# Side-chain swaps in a minibinder for dihydrofolate reductase

The target was a bacterial dihydrofolate reductase.

Target sequence: MIGLIVARSKNNVIGKNGNIPWKIKGEQKQFRELTTGNVVIMGRKSYEEIGHPLPNRMNIVVSTTTEYQGDNLVSVKSLEDALLLAKGRDVYISGGYGLFKEALQIVDKMYITEVDLNIEDGDTFFPEFDINDFEVLIGETLGEEVKYTRTFYVRKNELSRFWI

Starting binder: MKVIQLFKQIFILIVKIVKEPPSNVKFLKSLLNYLLKQLRKEIDVEEAKKYFEKLKEKLREFFKKKGEELEKKAVDLADELFEEFKKNQ

Predicted complex (target, then binder):
Amino acid sequence: MIGLIVARSKNNVIGKNGNIPWKIKGEQKQFRELTTGNVVIMGRKSYEEIGHPLPNRMNIVVSTTTEYQGDNLVSVKSLEDALLLAKGRDVYISGGYGLFKEALQIVDKMYITEVDLNIEDGDTFFPEFDINDFEVLIGETLGEEVKYTRTFYVRKNELSRFWI
Amino acid sequence: MKVIQLFKQIFILIVKIVKEPPSNVKFLKSLLNYLLKQLRKEIDVEEAKKYFEKLKEKLREFFKKKGEELEKKAVDLADELFEEFKKNQ
Repeated sequence: MIGLIVARSKNNVIGKNGNIPWKIKGEQKQFRELTTGNVVIMGRKSYEEIGHPLPNRMNIVVSTTTEYQGDNLVSVKSLEDALLLAKGRDVYISGGYGLFKEALQIVDKMYITEVDLNIEDGDTFFPEFDINDFEVLIGETLGEEVKYTRTFYVRKNELSRFWI
Repeated sequence: MKVIQLFKQIFILIVKIVKEPPSNVKFLKSLLNYLLKQLRKEIDVEEAKKYFEKLKEKLREFFKKKGEELEKKAVDLADELFEEFKKNQ
């Protein structure tokens, strides 16, 4: 199973200067719950912004320049190689832009947190994709100061067509 | 139309939940409960009963070639959802 996890603003911003430009209590809880015991695939820049491998999961870093190795940490040169290495496991692509753009062509499902903000000075955006390729399941709007909605995208296939 | 779409989404979630490890399904179950909440706004218990029977028929059909154990889990989850639907009316 190939999944993708991201939080984005109404104007499609996912980052500014290597930081998340909003503050949501418990924002990382869903990410941790989904990825613990599984595989996280991220780009070099995203990994370096975190600065260490995420605990209790396999970290695969896609990089053509820098190599990484350690406990639960390996680098590969392409998304294709990362997916081959993780064959038979649940994988979650966590960014950045370039990796998201490649992943959008192949993911089975996406966990997108829709943050109810417009971000004026964002420098990193989620790539455009054809929403009609997915069945979109919209959850409850939550949050106190910053409102957000957890949304689940499932790629249309025989399953979604089976129900008339 | 909204009811039919809600049941389509419930069907999709049930199929995903029964195939996933327990650690991966917490959000999917919370989403499923939210869909039940929306469903309660649209239909009553008697009408819901008819849709849940159709949901179970579709789940049995989907899993017929995929394993009796998964089929039972899916049908059992649908029954659990209907019991939850009834409790909060």

Every structure and every change in binding described here was computed, not measured.

## 1. Leu31Val + Glu61Ser

The binder's Leu31, in helix 2, rested on the target's Leu137 and Phe152, while Glu61, in helix 3, lay against target Phe162. Per the predictions, this pair badly compromised binding, so the starting design remained the baseline. No reliable bound structure emerged. Valine may have been too short to reach those hydrophobic partners.

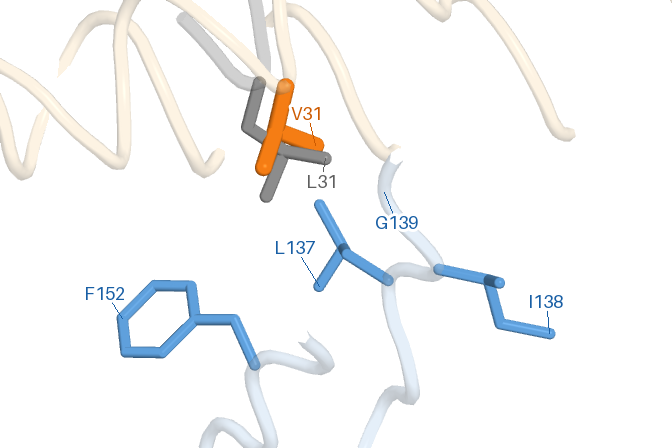
Leu31Val beside target Leu137, Gly139 and Phe152, with the old side chain gray, the new one orange and target residues blue. Only one of the repeated predictions is pictured each time, with dashes for its possible hydrogen bonds; the discussion ignores those that don't recur across predictions.

## 2. Leu13Tyr + Leu31Phe

Binder Leu13, in helix 1, shared the target's Leu137 and Phe152 with binder Leu31. Predicted affinity for this variant fell sharply, and the baseline stayed. Its position on the target was uncertain, perhaps because two rigid rings crowded a space that suited leucines.

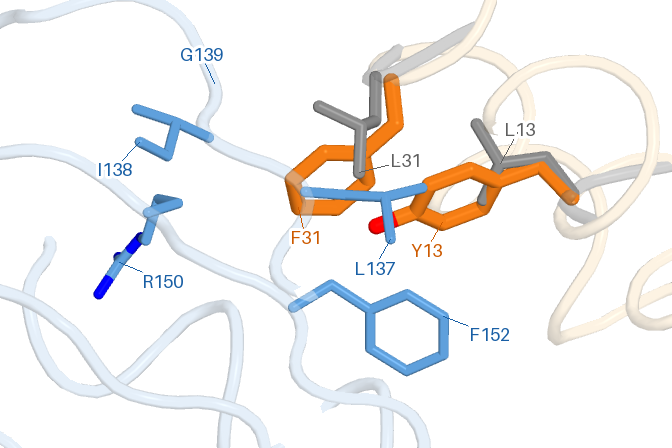
Leu13Tyr + Leu31Phe overlaid on the earlier design's pose, near target Leu137, Arg150 and Phe152.

## 3. Tyr34His + Glu61Leu

The binder's Tyr34, in helix 2, covered target Gly139 and Glu140, and its Glu61 touched target Phe162. Honestly, the modelled result looked like a wash, and neither swap was kept. Both new residues held the same partners, suggesting some freedom at these positions, though binder Lys26 no longer leaned on target Glu33 and binder Leu31 left target Leu137.

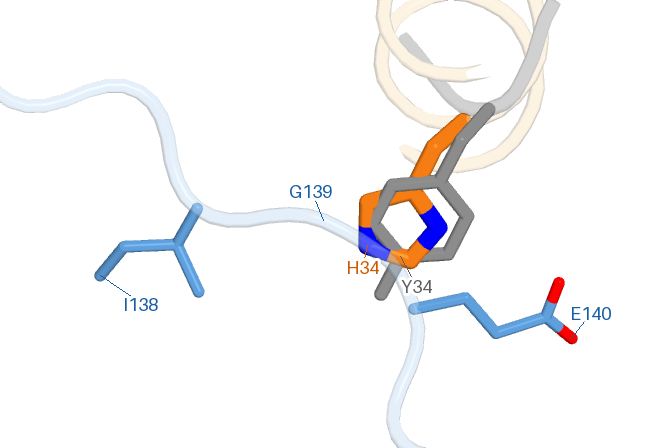
Tyr34His next to target Ile138, Gly139 and Glu140.

## 4. Glu20Ala + Lys58Ser

Glu20, in a binder loop, formed a salt bridge with target Lys109 but also sat near the like-charged target Asp90. Binder Lys58, in helix 3, lay on target Trp163. The calculations pointed to much weaker binding, and the pair was dropped. No dependable pose was found. Shortening both side chains plausibly cost a charge pair and the tryptophan's cover together.

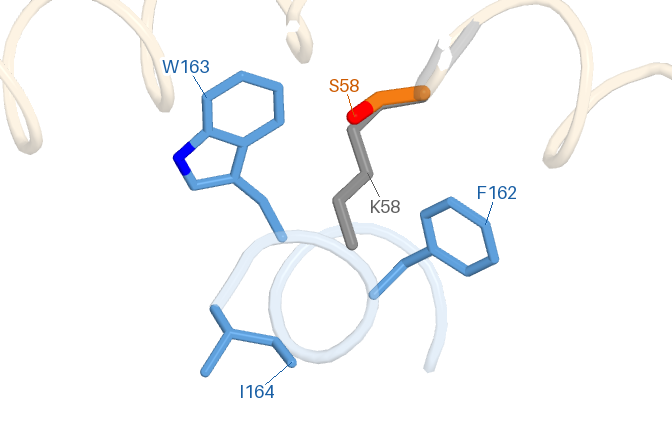
Lys58Ser superimposed on the earlier design's pose, by target Phe162 and Trp163.

## 5. Phe7Ile + Gln9Ile

In the binder's helix 1, Phe7 touched target Trp163, while Gln9 hydrogen-bonded to the backbone of target Val136 and rested on target Leu137. Expected affinity was severely compromised, leaving the baseline unchanged. The variant had no convincing placement. An isoleucine side chain cannot make glutamine's hydrogen bond, which is one possible cause.

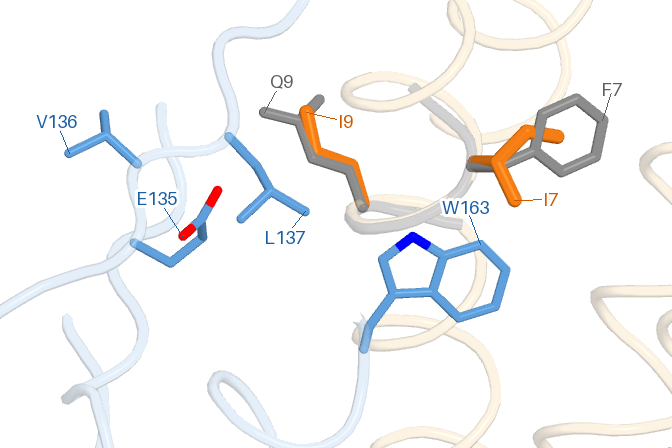
Phe7Ile + Gln9Ile laid over the earlier design's pose, with target Val136, Leu137 and Trp163.

## 6. Lys8Ile + Leu55Phe

Binder Lys8, in helix 1, made a salt bridge with target Glu135 and also touched target Ser160 and Trp163. Binder Leu55 met that tryptophan from helix 3. This variant looked like a big step backward in the predictions and was discarded. Both new residues still reached Trp163, but Ile8 lost its other partners. Lysine probably fit because it offers both a greasy stem and a charged tip.

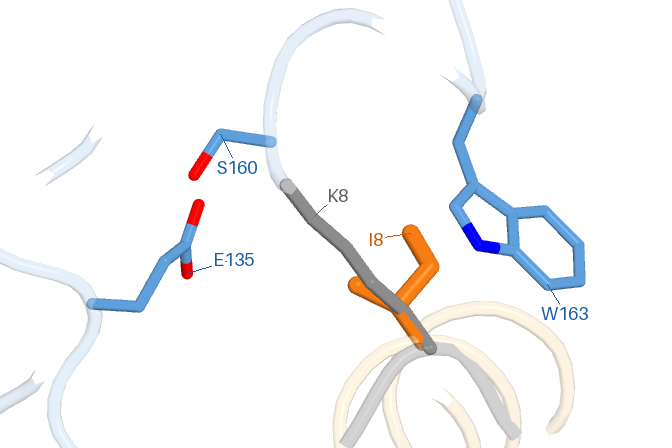
Lys8Ile among target Glu135, Ser160 and Trp163.

## 7. Lys26Gly + Phe62Tyr

The binder's Lys26, in helix 2, paired with target Glu33 but sat close to the positive target Lys29. Its Phe62, in helix 3, nestled against target Leu159 and Phe162. Per the modelling, these swaps boosted binding, and the variant became the baseline.

Gly26 only grazed Glu33, and Tyr62 kept both partners. Binder Asn24 gained hydrogen bonds to the backbone of target Glu33 and Thr36, and binder Ile12 reached target Ser160. Removing the lysine may have eased repulsion and let helix 2 settle, though the tyrosine could also have contributed.

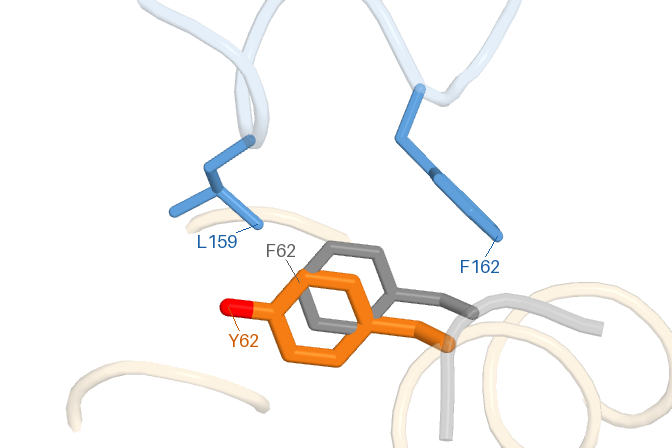
Phe62Tyr against target Leu159 and Phe162.

## 8. Leu13Lys + Lys66Glu

Binder Leu13 sat on target Leu137 and Phe152, and binder Lys66, in helix 3, formed a salt bridge with target Glu158. Predicted affinity dropped steeply, so the baseline held. No trustworthy complex emerged. One swap put a charge on a hydrophobic patch and the other likely turned attraction into repulsion, so either could have been responsible.

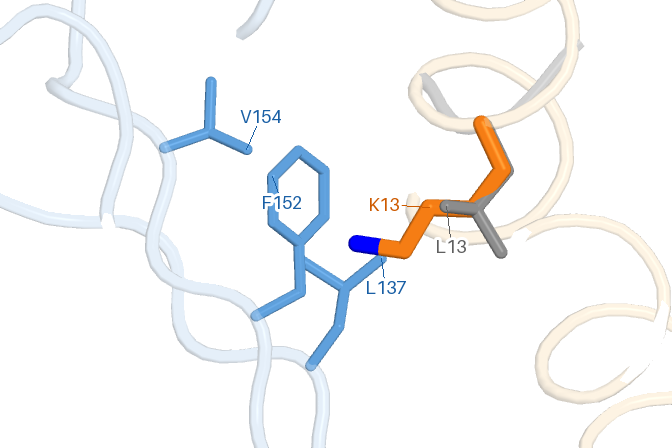
Leu13Lys overlaid on the earlier design's pose, facing target Leu137, Phe152 and Val154.

## 9. Leu13Ser + Leu31Lys

These swaps replaced both binder leucines on the target's Leu137 and Phe152. Frankly, the computed result was a major setback, and neither was retained. The binding pose was unresolved. A small polar residue and a charged one were presumably poor cover for this oily surface.

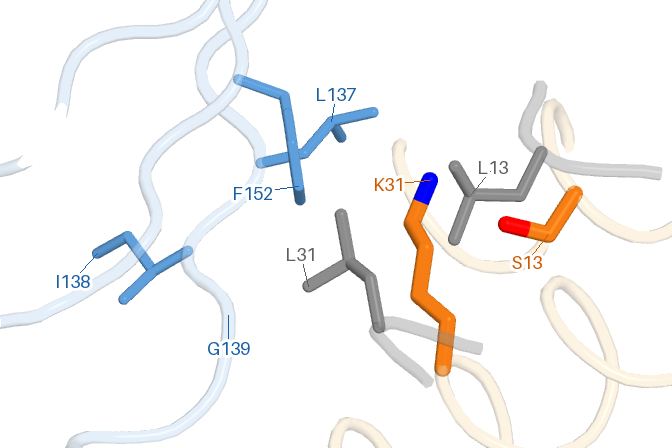
Leu13Ser + Leu31Lys with target Leu137, Gly139 and Phe152.

## 10. Val15Thr + Phe27Met

Binder Val15, in helix 1, touched target Leu159. Binder Phe27, in helix 2, lay against target Tyr111, Arg150 and Phe152, with a backbone hydrogen bond to target Glu33. Per the predictions, the pair was about neutral, and the baseline stood.

Thr15, close to valine in shape, kept its partner. Met27 held Tyr111 and Arg150 and added target Gln30, but lost Phe152 and the hydrogen bond. Binder Leu28 picked up target Tyr111, so gains and losses may have balanced.

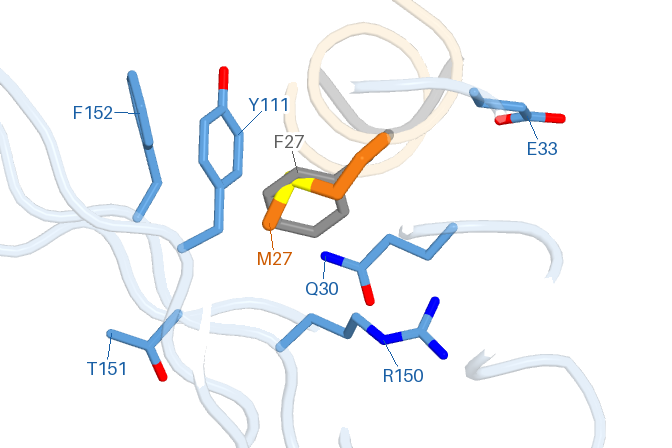
Phe27Met amid target Gln30, Tyr111, Arg150 and Phe152.

## 11. Glu20Asp + Lys58Tyr

The binder's Glu20 bridged to target Lys109, and its Lys58 rested on target Trp163. Modelled affinity declined, and the swaps were set aside.

The shorter Asp20 touched target Met1 and lost the salt bridge while staying near target Asp90. Tyr58 contacted both target Phe162 and Trp163, but binder Asn24 lost its bonds to the target backbone. Keeping a repulsion while losing those polar links may have outweighed the extra packing.

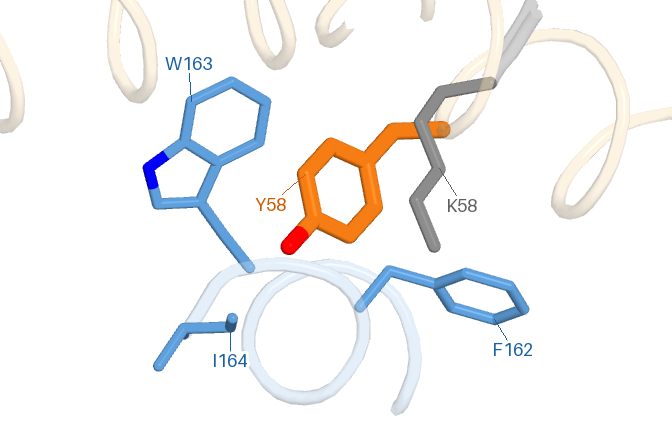
Lys58Tyr alongside target Phe162 and Trp163.

## 12. Leu55Ala + Lys66Ile

In the binder's helix 3, Leu55 touched target Trp163 and Lys66 paired with target Glu158. The predictions made this one look like a draw, and it was not carried forward. Ala55 still reached the tryptophan, while Ile66 had no lasting partner. Neither the leucine's bulk nor the salt bridge seemed essential, although new contacts, including binder Lys58 on target Phe162, may have compensated.

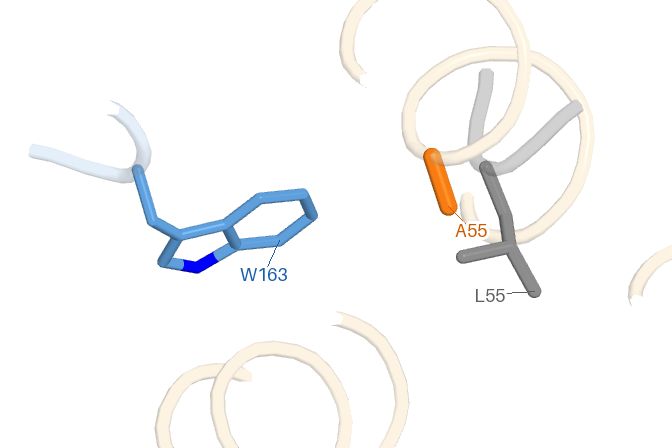
Leu55Ala near target Trp163.

## 13. Asn24Lys + Leu31Ile

In the binder's helix 2, Asn24 hydrogen-bonded to the backbone of target Glu33 and Thr36, and Leu31 sat on target Leu137 and Phe152. The calculations indicated stronger binding, making this variant the baseline.

Lys24 preserved both hydrogen bonds. Ile31 kept the leucine's partners and added target Gly139 and Thr151, while binder Phe27 gained target Thr151 and binder Leu28 gained target Tyr111. A side chain of the same size but different branching may have seated the helix more snugly, though its effect could not be separated from the lysine's.

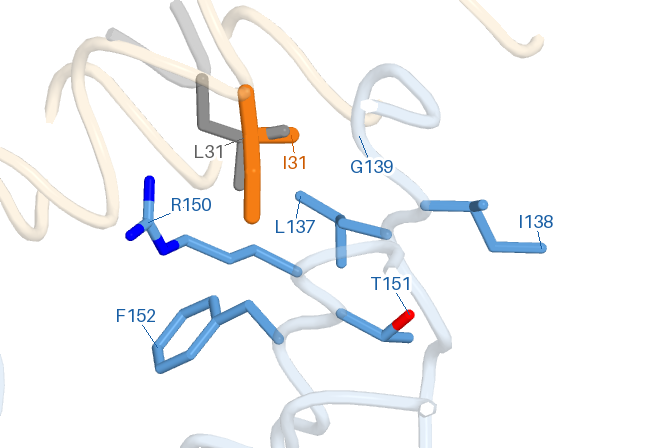
Leu31Ile against target Leu137, Gly139, Thr151 and Phe152.

## 14. Phe11His + Ser30Tyr

Binder Phe11, in helix 1, contacted the target's Leu159, Phe162 and Trp163. Binder Ser30, in helix 2, just brushed target Arg150. Expected affinity was greatly reduced, and the baseline was kept.

His11 held only Phe162, and Tyr30 merely skimmed target Glu140 and Leu142. The neighboring binder residues Lys8 and Ile12 also lost contacts. The smaller, more polar histidine probably filled this hydrophobic cluster poorly.

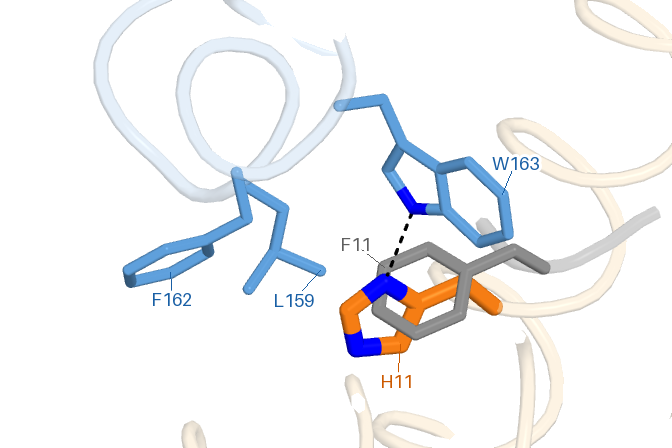
Phe11His beside target Leu159, Phe162 and Trp163.

## 15. Phe7Leu + Glu61Ser

The binder's Phe7 lay on target Trp163, and its Glu61 on target Phe162. Honestly, predicted binding hardly moved, so the baseline stayed. Both replacements kept their partners, although binder Ile12 lost target Ser160. Tolerance of Ser61 here pointed toward Leu31Val as the trouble in variant 1, albeit on a different baseline.

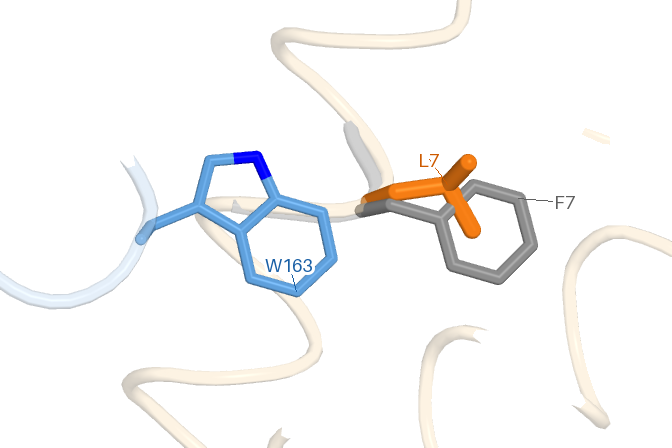
Phe7Leu next to target Trp163.

## 16. Phe11Trp + Leu13Trp

Binder Phe11 sat among target Leu159, Phe162 and Trp163, while binder Leu13 covered target Leu137 and Phe152. Per the modelling, the two tryptophans heavily compromised binding and were discarded. No credible pose remained. One or both bulky rings may have kept helix 1 from lying against the target.

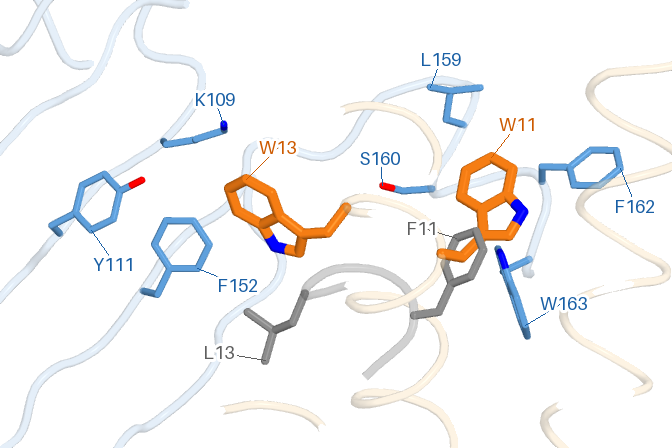
Phe11Trp + Leu13Trp on the earlier design's pose, near target Phe152, Leu159, Phe162 and Trp163.

## 17. Lys16His + Tyr62Trp

Binder Lys16, in helix 1, touched target Phe152, and binder Tyr62 rested on target Leu159 and Phe162. Predicted affinity improved, and both swaps joined the baseline.

His16 kept Phe152 and hydrogen-bonded to target Lys109, a neighbor likely better suited to histidine than to another positive charge. Trp62 extended its contacts to target Glu158. Together these gains apparently outweighed losses elsewhere, which included binder Gln5's hydrogen bond to target Glu135.

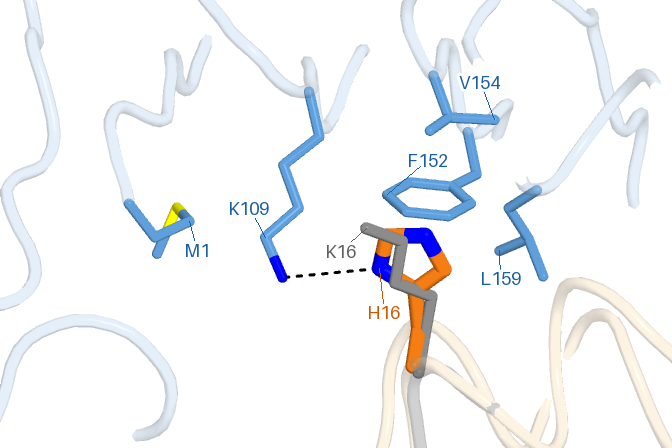
Lys16His with target Lys109, Phe152 and Val154.

## What this target wants

Variant 17 was the best overall, with a confidently modelled interface and far better predicted binding than the start. It carried Lys16His + Asn24Lys + Lys26Gly + Leu31Ile + Phe62Trp.

Final binder: MKVIQLFKQIFILIVHIVKEPPSKVGFLKSILNYLLKQLRKEIDVEEAKKYFEKLKEKLREWFKKKGEELEKKAVDLADELFEEFKKNQ

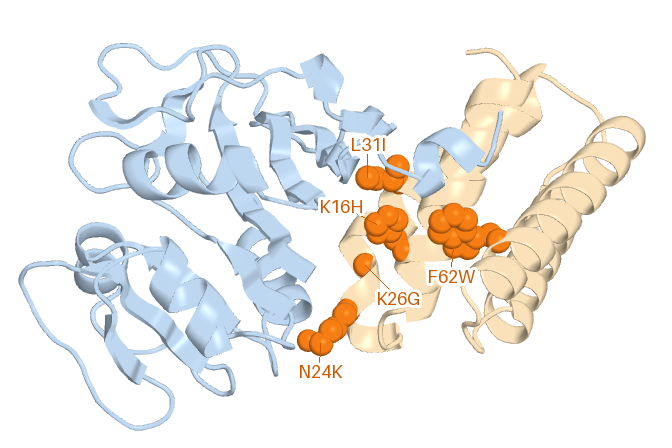
The final complex, with the target pale blue, the binder pale orange and side chains that differ from the start as orange spheres.

The predictions favored close-fitting cover for two hydrophobic patches, though paired swaps make each position's role an inference. On the target's Leu137 and Phe152, they favored leucine at binder position 13 and isoleucine or leucine at 31, with Phe27 and Leu28 alongside. On the target's Leu159, Phe162 and Trp163, they favored phenylalanine at binder position 11 and an aromatic ring at 62, where there was room for tryptophan.

Around these patches, the favored designs had polar partners: binder Lys8 for target Glu135, Gln9 for the target's Val136 backbone, His16 for target Lys109, and Lys24 for the target's Glu33 and Thr36 backbone. Glycine at binder position 26 avoided a like charge near target Lys29. Binder Glu20 and Lys58 seemed safest left alone, although Glu20's salt bridge was absent from the final model. Binder positions 7, 15, 34, 55 and 61 each tolerated at least one swap.

The predictions argued against shrinking, enlarging or adding polarity at binder positions 11, 13 and 31, against trading the polar groups at 8 and 9 for purely hydrophobic ones, and, more tentatively, against an acid facing target Glu158.